# Side-chain changes in a minibinder for a YdhG-like protein

The target is a YdhG-like domain-containing protein from Chloroflexota; the sequence used may be just one domain of it.

Target sequence: MNIDKFLENFSPKIQSLSNEVRRLILTTLPKAVEEIDISSNLIGYGITPGLKGTVFTLMPTKNHVTIGFYKGTELEDPHKLLTGTGKVHRHVKVKNIEQLSSFALINLVEEAVGAIKLRVECSMEK

Starting binder, 66 residues: MRLLESGRISEETLEEYLETREQYRRMLAAMRAHASEMSADKKEFLSDVFESGLVDVEREMEEEAQ

In silico complex, binder last:
């Protein structure tokens, strides 16, 4: 399965928005492991395969694309962009391309990458 | 329906909200149907994703009705 096949049944607006979200993710995590989970309607992005290494998710819907932050409950969020009610996951809804140029959003994405890299470095030192 | 009567959203926009809500409901139901095949961490993660998504879309529909 590739991302074009995953997106094919969404509107052109959502396909375009999803690809822009993907570009932002891959710009900040260029060596990301990209895993499509069709049954969950998600693409995972992480430093290793599987949930433990996951940093971001991309989830298209009919009217928006969600950027998910695995362990987002532990992430610094000074501009209060993260929403969600669970114990591990947080997210940002993206409804238009202009949101992806926001300094606050770009900084949040960079913080998430920084957080996972720091965790791995500490683990490797043990 | 109040959203249509307000003139602030189109029938197409309302349909998109309703379909998004249904998408989250279907994904949550499917996850729960297969929960015994998932690790506890995976189940917690997906529950957070889909339940949060439902809360968000319902809140936005309420906000658009104002």
């Amino acid at each position: 399965m590739n991302i074009d096949k995953f997106l094919e049944n969404f509107s052109p607006k959502i396909q375009s928005l999803s690809n822009e979200v993907r570009r932002l993710i891959l710009t900040t995590l260029p060596k990301a492991v990209e895993e499509i989970d069709i049954s969950s309607n998600l693409i995972g992005y992480g430093i290793t395969p599987g949930l433990k290494g996951t940093v971001f998710t991309l989830m298209p819907t009919k009217n928006h694309v969600t950027i998910g932050f695995y362990k987002g409950t532990e992430l610094e969020d000074p501009h209060k962009l993260l929403t969600g009610t669970g114990k591990v996951h947080r997210h940002v809804k993206v409804k238009n391309i202009e949101q992806l140029s926001s300094f606050a959003l770009i900084n949040l994405v960079e913080e998430a990458v920084g957080a996972i890299k720091l965790r791995v470095e500490c683990s490797m030192e043990k | 329906m109040r959203l249509l009567e307000s003139g602030r959203i189109s029938e197409e926009t309302l349909e998109e909200y309703l379909e998004t809500r249904e998408q989250y409901r279907r994904m949550l139901a499917a996850m729960r149907a297969h929960a015994s095949e998932m690790s506890a961490d995976k189940k917690e993660f997906l529950s957070d994703v889909f339940e949060s998504g439902l809360v968000d879309v319902e809140r936005e529909m309420e906000e658009e009705a104002q």

The site spans target strands bearing Met59, His89 and Lys93, helical residues including Ser40, and loops around Lys62 and Gly86. The binder meets it with helices 2 and 3. All structures and reported effects are computed, not measured. Each mutant is made from, and compared with, the best design so far, called the template.

## 1. Asp48 to Glu

Carrying Asp48 to Glu, the binder is predicted to bind more strongly than the starting design. Both side chains, on helix 3, hydrogen-bond to the target backbone at Lys87, Val88 and His89, but glutamate also rests against Lys87. Its extra methylene may let the carboxylate reach this loop more comfortably. The mutant becomes the template.

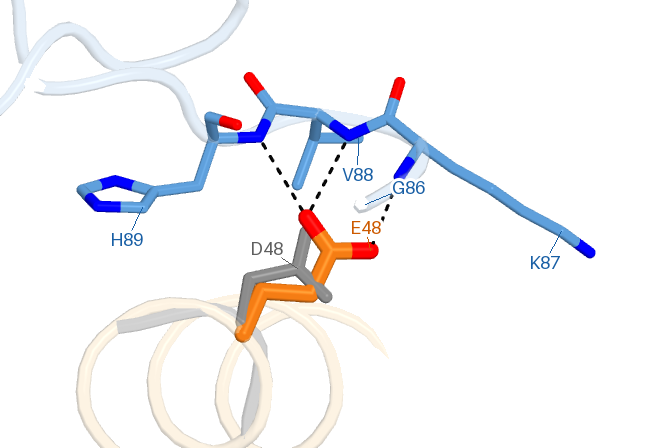
Asp48 to Glu beside target Gly86, Lys87, Val88 and His89, with the old side chain gray, the new one orange and target residues blue. Dashes in these pictures mark polar contacts in a single prediction; the text counts only contacts that most of the models share.

## 2. Lys43 to Pro

Checked in silico, Lys43 to Pro looks like a downgrade. Neither residue holds a lasting contact with the target, yet binder Glu44 leaves target Val88 and binder Thr20 leaves target Thr61. Proline lacks a backbone NH and may distort helix 3. Lys43 stays.

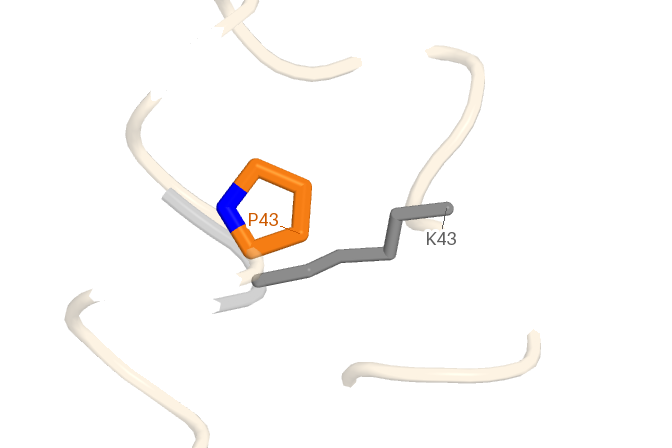
Lys43 to Pro, with no target residue near enough to draw.

## 3. Glu48 to Asp, Ser52 to Ala, Asp56 to Glu

Together, Glu48 to Asp, Ser52 to Ala and Asp56 to Glu produce essentially unaltered predicted binding. Asp48 lacks the template's hydrogen bonds to the target loop, and Ala52 cannot make the serine's bond to target His91. Glu56, however, adds a salt bridge to target Lys93. Losses and gains may cancel, and the template stands.

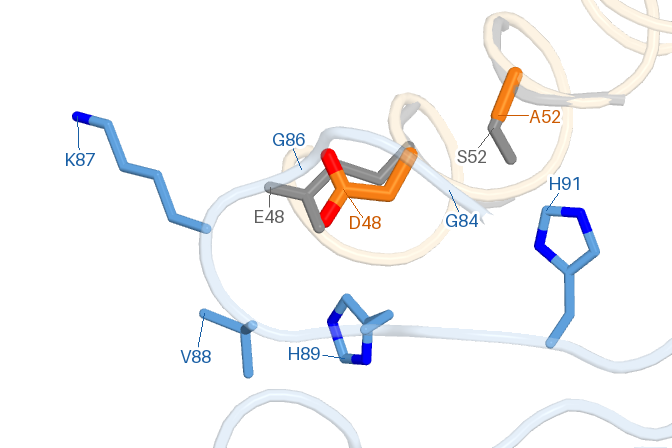
Glu48 to Asp and Ser52 to Ala near target Gly84, Gly86, Lys87, His89 and His91.

## 4. Tyr24 to His, Glu44 to Asp, Val57 to Pro

With Tyr24 to His, Glu44 to Asp and Val57 to Pro, the modelled interaction is greatly weakened. Tyr24, on helix 2, lies against target Met59 and Thr61 and hydrogen-bonds to His64; the smaller histidine does neither. Asp44 loses target Val88, Pro57 may disrupt helix 3, and the binder shifts position. Any of these could contribute, and no change is kept.

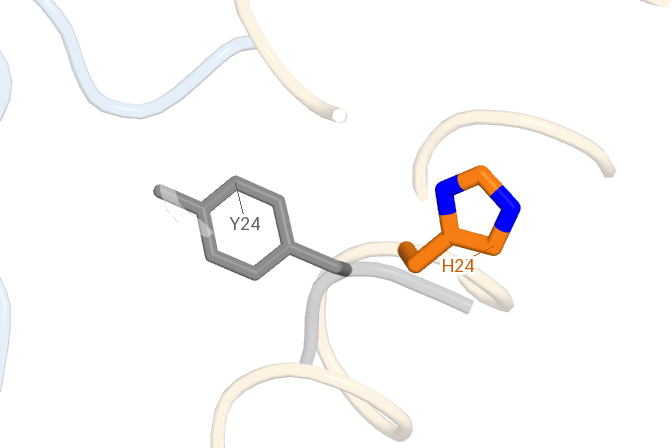
Tyr24 to His, with the old binder overlaid on the new pose and no target residue within drawing range.

## 5. Phe45 to Lys, Leu46 to Ile, Phe50 to Glu

Carrying Phe45 to Lys, Leu46 to Ile and Phe50 to Glu, the binder is expected to bind far more weakly, and cannot be placed reliably. In the template, Phe45 sits among target Leu51, Thr57, Tyr70 and His89, Leu46 touches Ser40, and Phe50 covers Ser40 and Met59. Replacing both rings with charges plausibly removes the interface's hydrophobic core. The mutant is discarded.

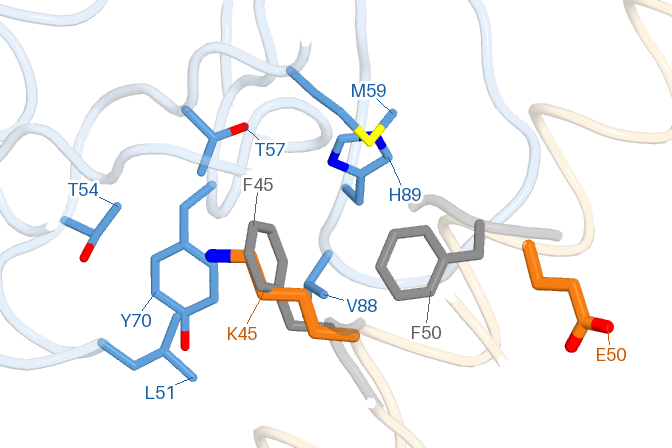
Phe45 to Lys and Phe50 to Glu, overlaid on the earlier pose, near target Leu51, Thr57, Met59, Tyr70 and His89.

## 6. Glu19 to Ile, Glu48 to Pro, Ser52 to Asp

Evaluated computationally, Glu19 to Ile, Glu48 to Pro and Ser52 to Asp look like a severe downgrade, with no dependable binding arrangement. The original residues contact target Lys62, the Gly86 loop and His91, respectively. Proline could both remove the loop hydrogen bonds and kink helix 3, though its effect is not isolated. The template remains.

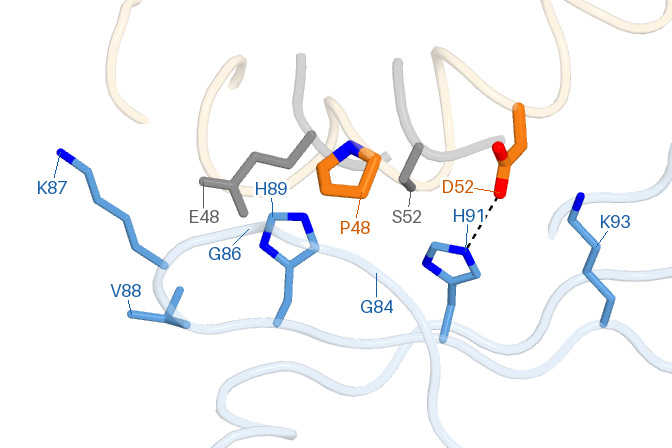
Glu48 to Pro and Ser52 to Asp near target Gly86, Lys87, His89, His91 and Lys93.

## 7. Leu46 to Met, Glu48 to Lys, Asp56 to Tyr

What Leu46 to Met, Glu48 to Lys and Asp56 to Tyr produce is much weaker predicted binding and an uncertain placement. Lysine cannot accept hydrogen bonds from the target backbone as Glu48 does, and tyrosine removes a negative charge beside target His91 and Lys93. These seem likelier causes than the conservative change next to target Ser40. None is retained.

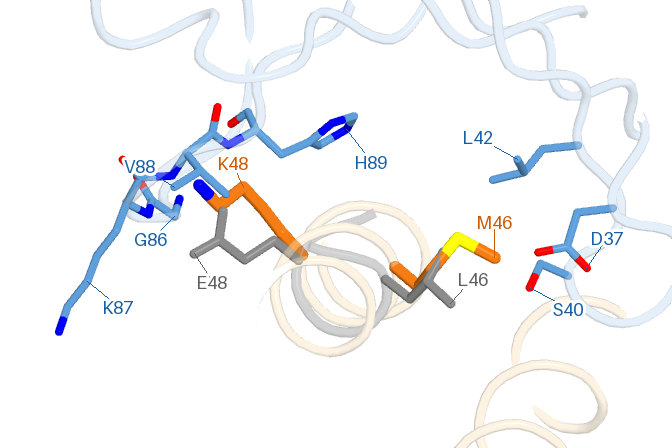
Glu48 to Lys and Leu46 to Met, superposed on the earlier pose, near target Ser40, Leu42, Lys87 and His89.

## 8. Glu19 to Gln, Asp56 to Arg

In the mutant with Glu19 to Gln and Asp56 to Arg, the computed interaction is sharply weakened. Gln19 still touches target Lys62. Arg56 keeps the hydrogen bond to target His91 but puts a positive charge beside Lys93, and binder Glu60 loses its salt bridge to target Lys95. Repulsion is the likely cause. Both changes are dropped.

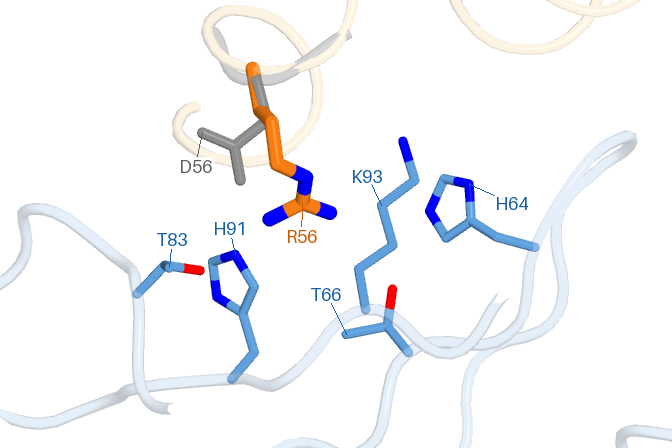
Asp56 to Arg among target His64, Thr66, Thr83, His91 and Lys93.

## 9. Glu16 to Asp

Carrying Glu16 to Asp, the binder is predicted to bind much like the template. This helix 2 residue trades contact with target Asn63 for contact with Lys62, apparently an even exchange. Glu16 stays.

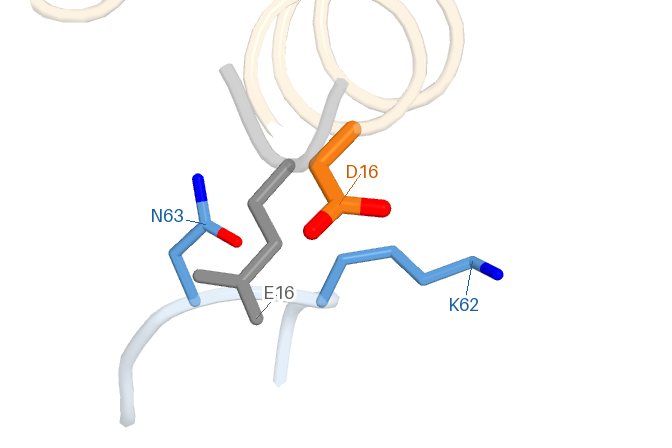
Glu16 to Asp beside target Lys62 and Asn63.

## 10. Gln23 to Tyr, Glu44 to Val, Phe50 to Gln

Checked in silico, Gln23 to Tyr, Glu44 to Val and Phe50 to Gln look like a major downgrade, leaving the binder's position unresolved. In the template, Gln23 touches target Thr61 and hydrogen-bonds to the Lys62 backbone, while Glu44 touches Val88. A rigid ring may fit poorly at 23, and glutamine at 50 removes aromatic cover from target Met59. The effects cannot be separated, and the template stands.

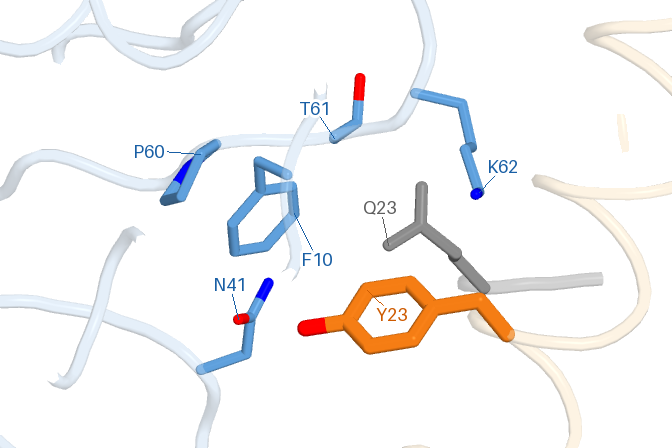
Gln23 to Tyr, overlaid on the earlier pose, near target Phe10, Pro60, Thr61 and Lys62.

## 11. Glu19 to Asp

Glu19 to Asp produces about the same predicted binding. Aspartate keeps the contact with target Lys62 and adds a salt bridge to it, perhaps too solvent-exposed to matter. The change is not adopted.

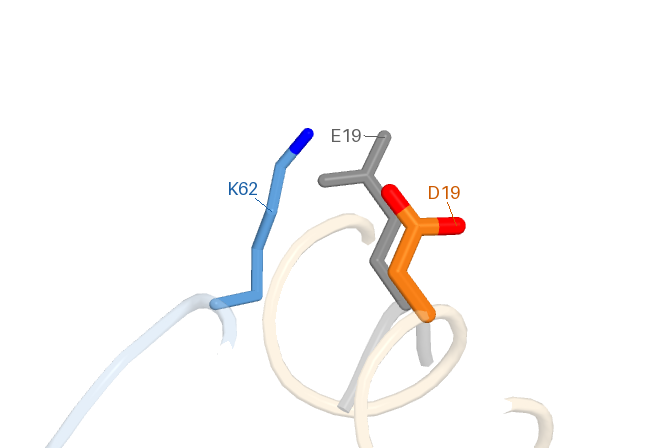
Glu19 to Asp beside target Lys62.

## 12. Phe50 to Tyr, Asp56 to Glu

With Phe50 to Tyr and Asp56 to Glu, the modelled interaction is strengthened. Tyrosine keeps a ring at 50 and exchanges packing against target Ser40 and Met59 for a hydrogen bond to the Ser40 backbone. The longer Glu56 retains the bond to target His91 and also reaches Thr83 and the Gly84 backbone. Either may contribute, and both enter the template.

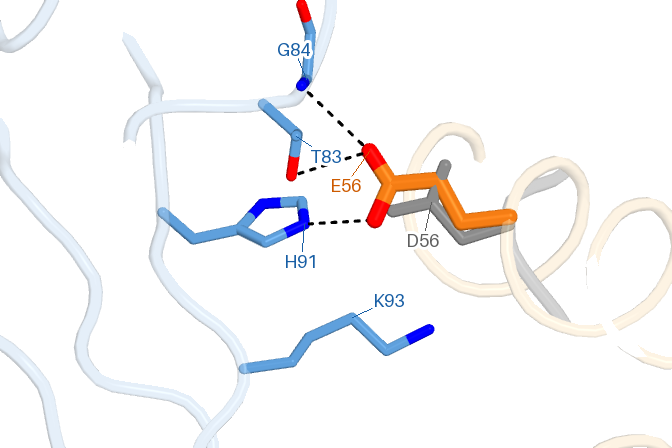
Asp56 to Glu among target Thr83, Gly84, His91 and Lys93.

## 13. Lys42 to Glu

Carrying Lys42 to Glu, the binder is expected to bind about as well as the template. The salt bridge to target Asp37 disappears, and glutamate only grazes Leu51. That bridge evidently contributes little, even though it looks favorable. Lys42 stays.

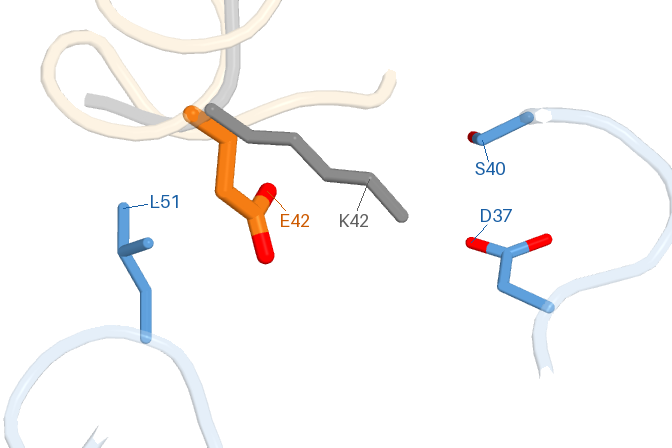
Lys42 to Glu near target Asp37, Ser40 and Leu51.

## 14. Gln23 to Met, Met27 to Leu, His34 to Arg

Evaluated computationally, Gln23 to Met, Met27 to Leu and His34 to Arg, all on helix 2, look like an upgrade. Met23 gives up a hydrogen bond to the target Lys62 backbone, which binder Thr20 now supplies, and nestles against Phe10, Thr61 and Lys62. Leu27 touches target Ser40 as well as Asn41. Where His34 had no stable contact, the longer Arg34 hydrogen-bonds to target Ser40 and the Ser39 backbone. Broader coverage probably explains the gain, and all three join the template.

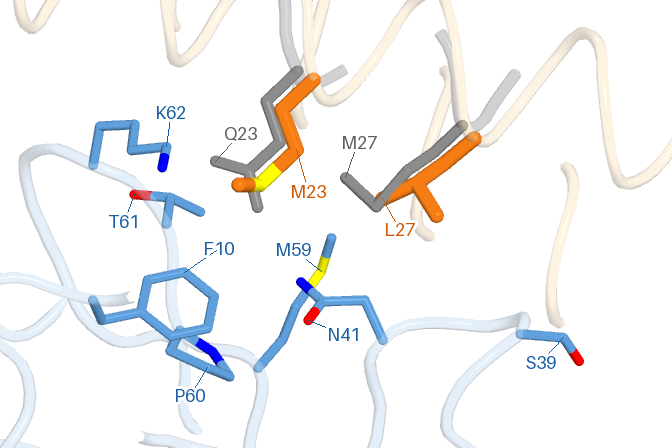
Gln23 to Met and Met27 to Leu near target Phe10, Asn41, Thr61 and Lys62.

## 15. Glu60 to Arg

What Glu60 to Arg produces is far weaker predicted binding. Glu60, late in helix 3, forms salt bridges with target Lys93 and Lys95, whereas arginine makes no lasting contact. Binder Thr20 and Met23 also lose contacts. This single change indicates that the lysine patch favors a negative partner. Glu60 is retained.

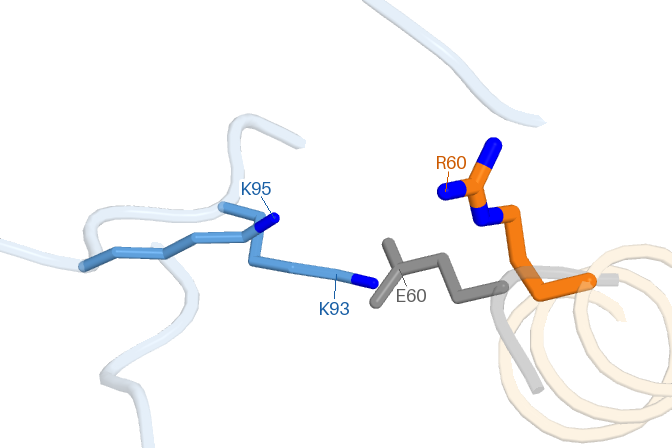
Glu60 to Arg near target Lys93 and Lys95.

## 16. Glu16 to Trp, Tyr24 to Trp, Val49 to His

In the mutant with Glu16 to Trp, Tyr24 to Trp and Val49 to His, the computed interaction is greatly weakened. Trp16 still touches target Asn63, and Trp24 keeps Met59 and Thr61 but loses the hydrogen bond to His64. His49 makes more contacts than valine, including hydrogen bonds to target Thr57 and His89. Burying a larger polar group may be costly, but the contacts do not explain so large a decline. The template is unchanged.

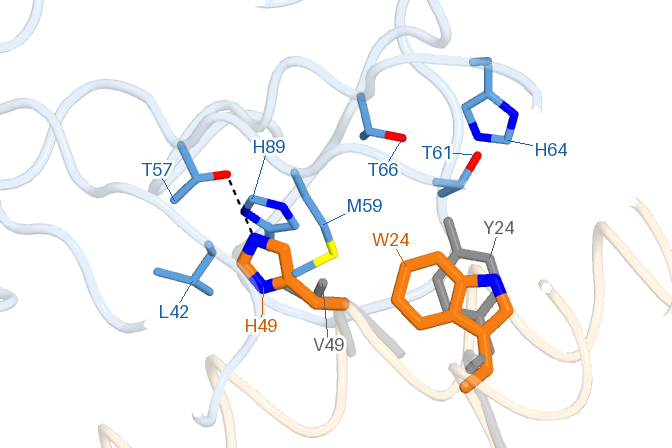
Tyr24 to Trp and Val49 to His near target Thr57, Met59, Thr61, His64 and His89.

## 17. Tyr17 to Trp, Arg34 to Asp, Glu48 to Ala

Carrying Tyr17 to Trp, Arg34 to Asp and Glu48 to Ala, the binder is predicted to bind more weakly. Either ring at 17 only brushes target Asn63. Asp34 loses the hydrogen bonds to target Ser39 and Ser40, and Ala48 loses those to the backbone from Lys87 to His89. A new bond from binder Glu44 to the target Lys87 backbone may partly compensate. No change is kept.

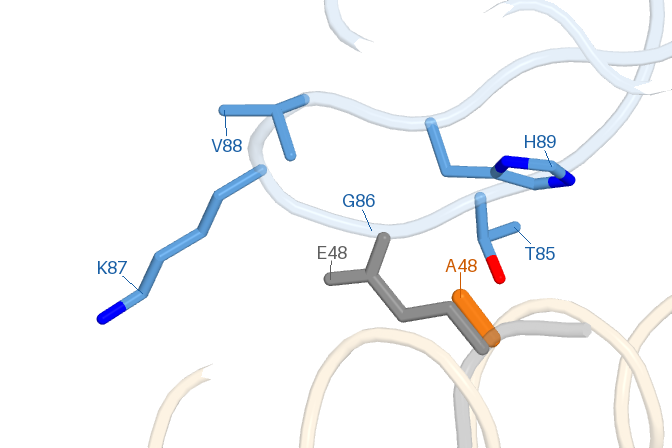
Glu48 to Ala beside the target segment from Thr85 to His89.

## 18. Glu16 to Asp, Tyr24 to Ser

Checked in silico, Glu16 to Asp with Tyr24 to Ser looks like a large downgrade. Asp16 hydrogen-bonds to target Asn63, but Ser24 no longer reaches Met59, Thr61 or His64, and binder Thr20 loses contacts along the neighboring target loop. Since Asp16 alone is neutral on an earlier template, losing the tyrosine is the probable cause. The template stands.

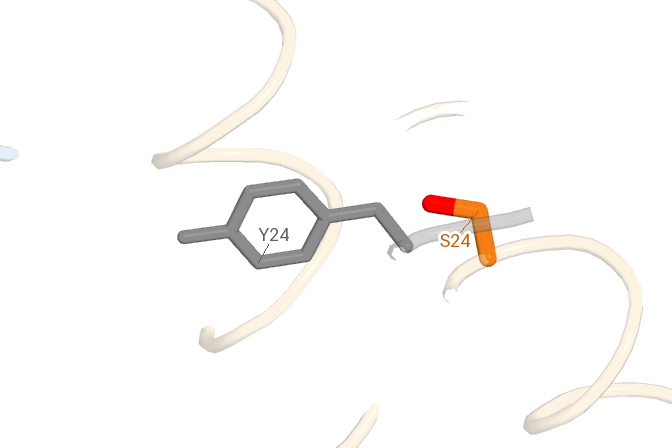
Tyr24 to Ser, with the old binder superposed on the new pose and no target residue close enough to show.

## 19. Glu44 to Leu, Phe45 to Tyr

Glu44 to Leu and Phe45 to Tyr produce little difference in predicted binding. Leu44 touches target Val88, as glutamate does. Tyr45 keeps the ring's contacts and adds hydrogen bonds to target Thr57 and His89, while binder Tyr24 loses target Thr61. The new bonds may only repay the cost of burying a hydroxyl. Neither change is adopted.

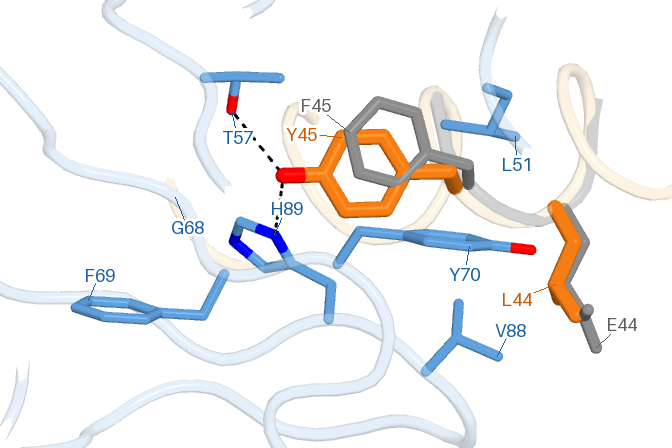
Phe45 to Tyr and Glu44 to Leu near target Leu51, Thr57, Tyr70, Val88 and His89.

## Final design

The best design is mutant 14, which combines Asp48 to Glu, Phe50 to Tyr, Asp56 to Glu, Gln23 to Met, Met27 to Leu and His34 to Arg. It is predicted to bind far better than the starting design, with a confidently modelled interface.

Final sequence: MRLLESGRISEETLEEYLETREMYRRLLAAMRARASEMSADKKEFLSEVYESGLVEVEREMEEEAQ

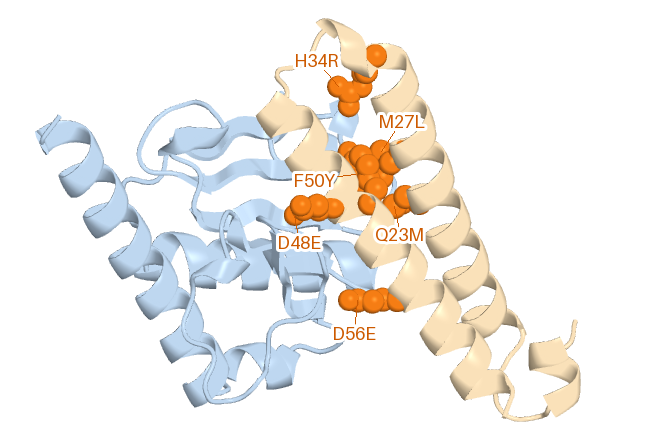
The final complex, with the target pale blue, the binder pale orange and side chains that differ from the start as orange spheres.

## What the predictions favor

On helix 3, the predictions favor aromatic rings at binder 45, in the pocket lined by target Leu51 and Tyr70, and at 50, over target Ser40 and Met59, with a small nonpolar residue at 49. They favor glutamate at 48 for the target backbone from Lys87 to His89, and at 56 and 60 for target His91, Lys93 and Lys95.

On helix 2, they favor tyrosine at 24, which combines packing with a hydrogen bond to target His64. Nonpolar Met23 and Leu27, with Arg34 reaching target Ser39 and Ser40, are favored as a set. Binder positions 16 and 19 accept either acid, and 42 tolerates charge reversal.

The predictions disfavor positive charge facing target Lys93 and Lys95, and proline in helix 3. Mutants that shrink Tyr24, remove the acid at 48 or replace the helix 3 rings with polar residues also fare poorly, although each carries other changes.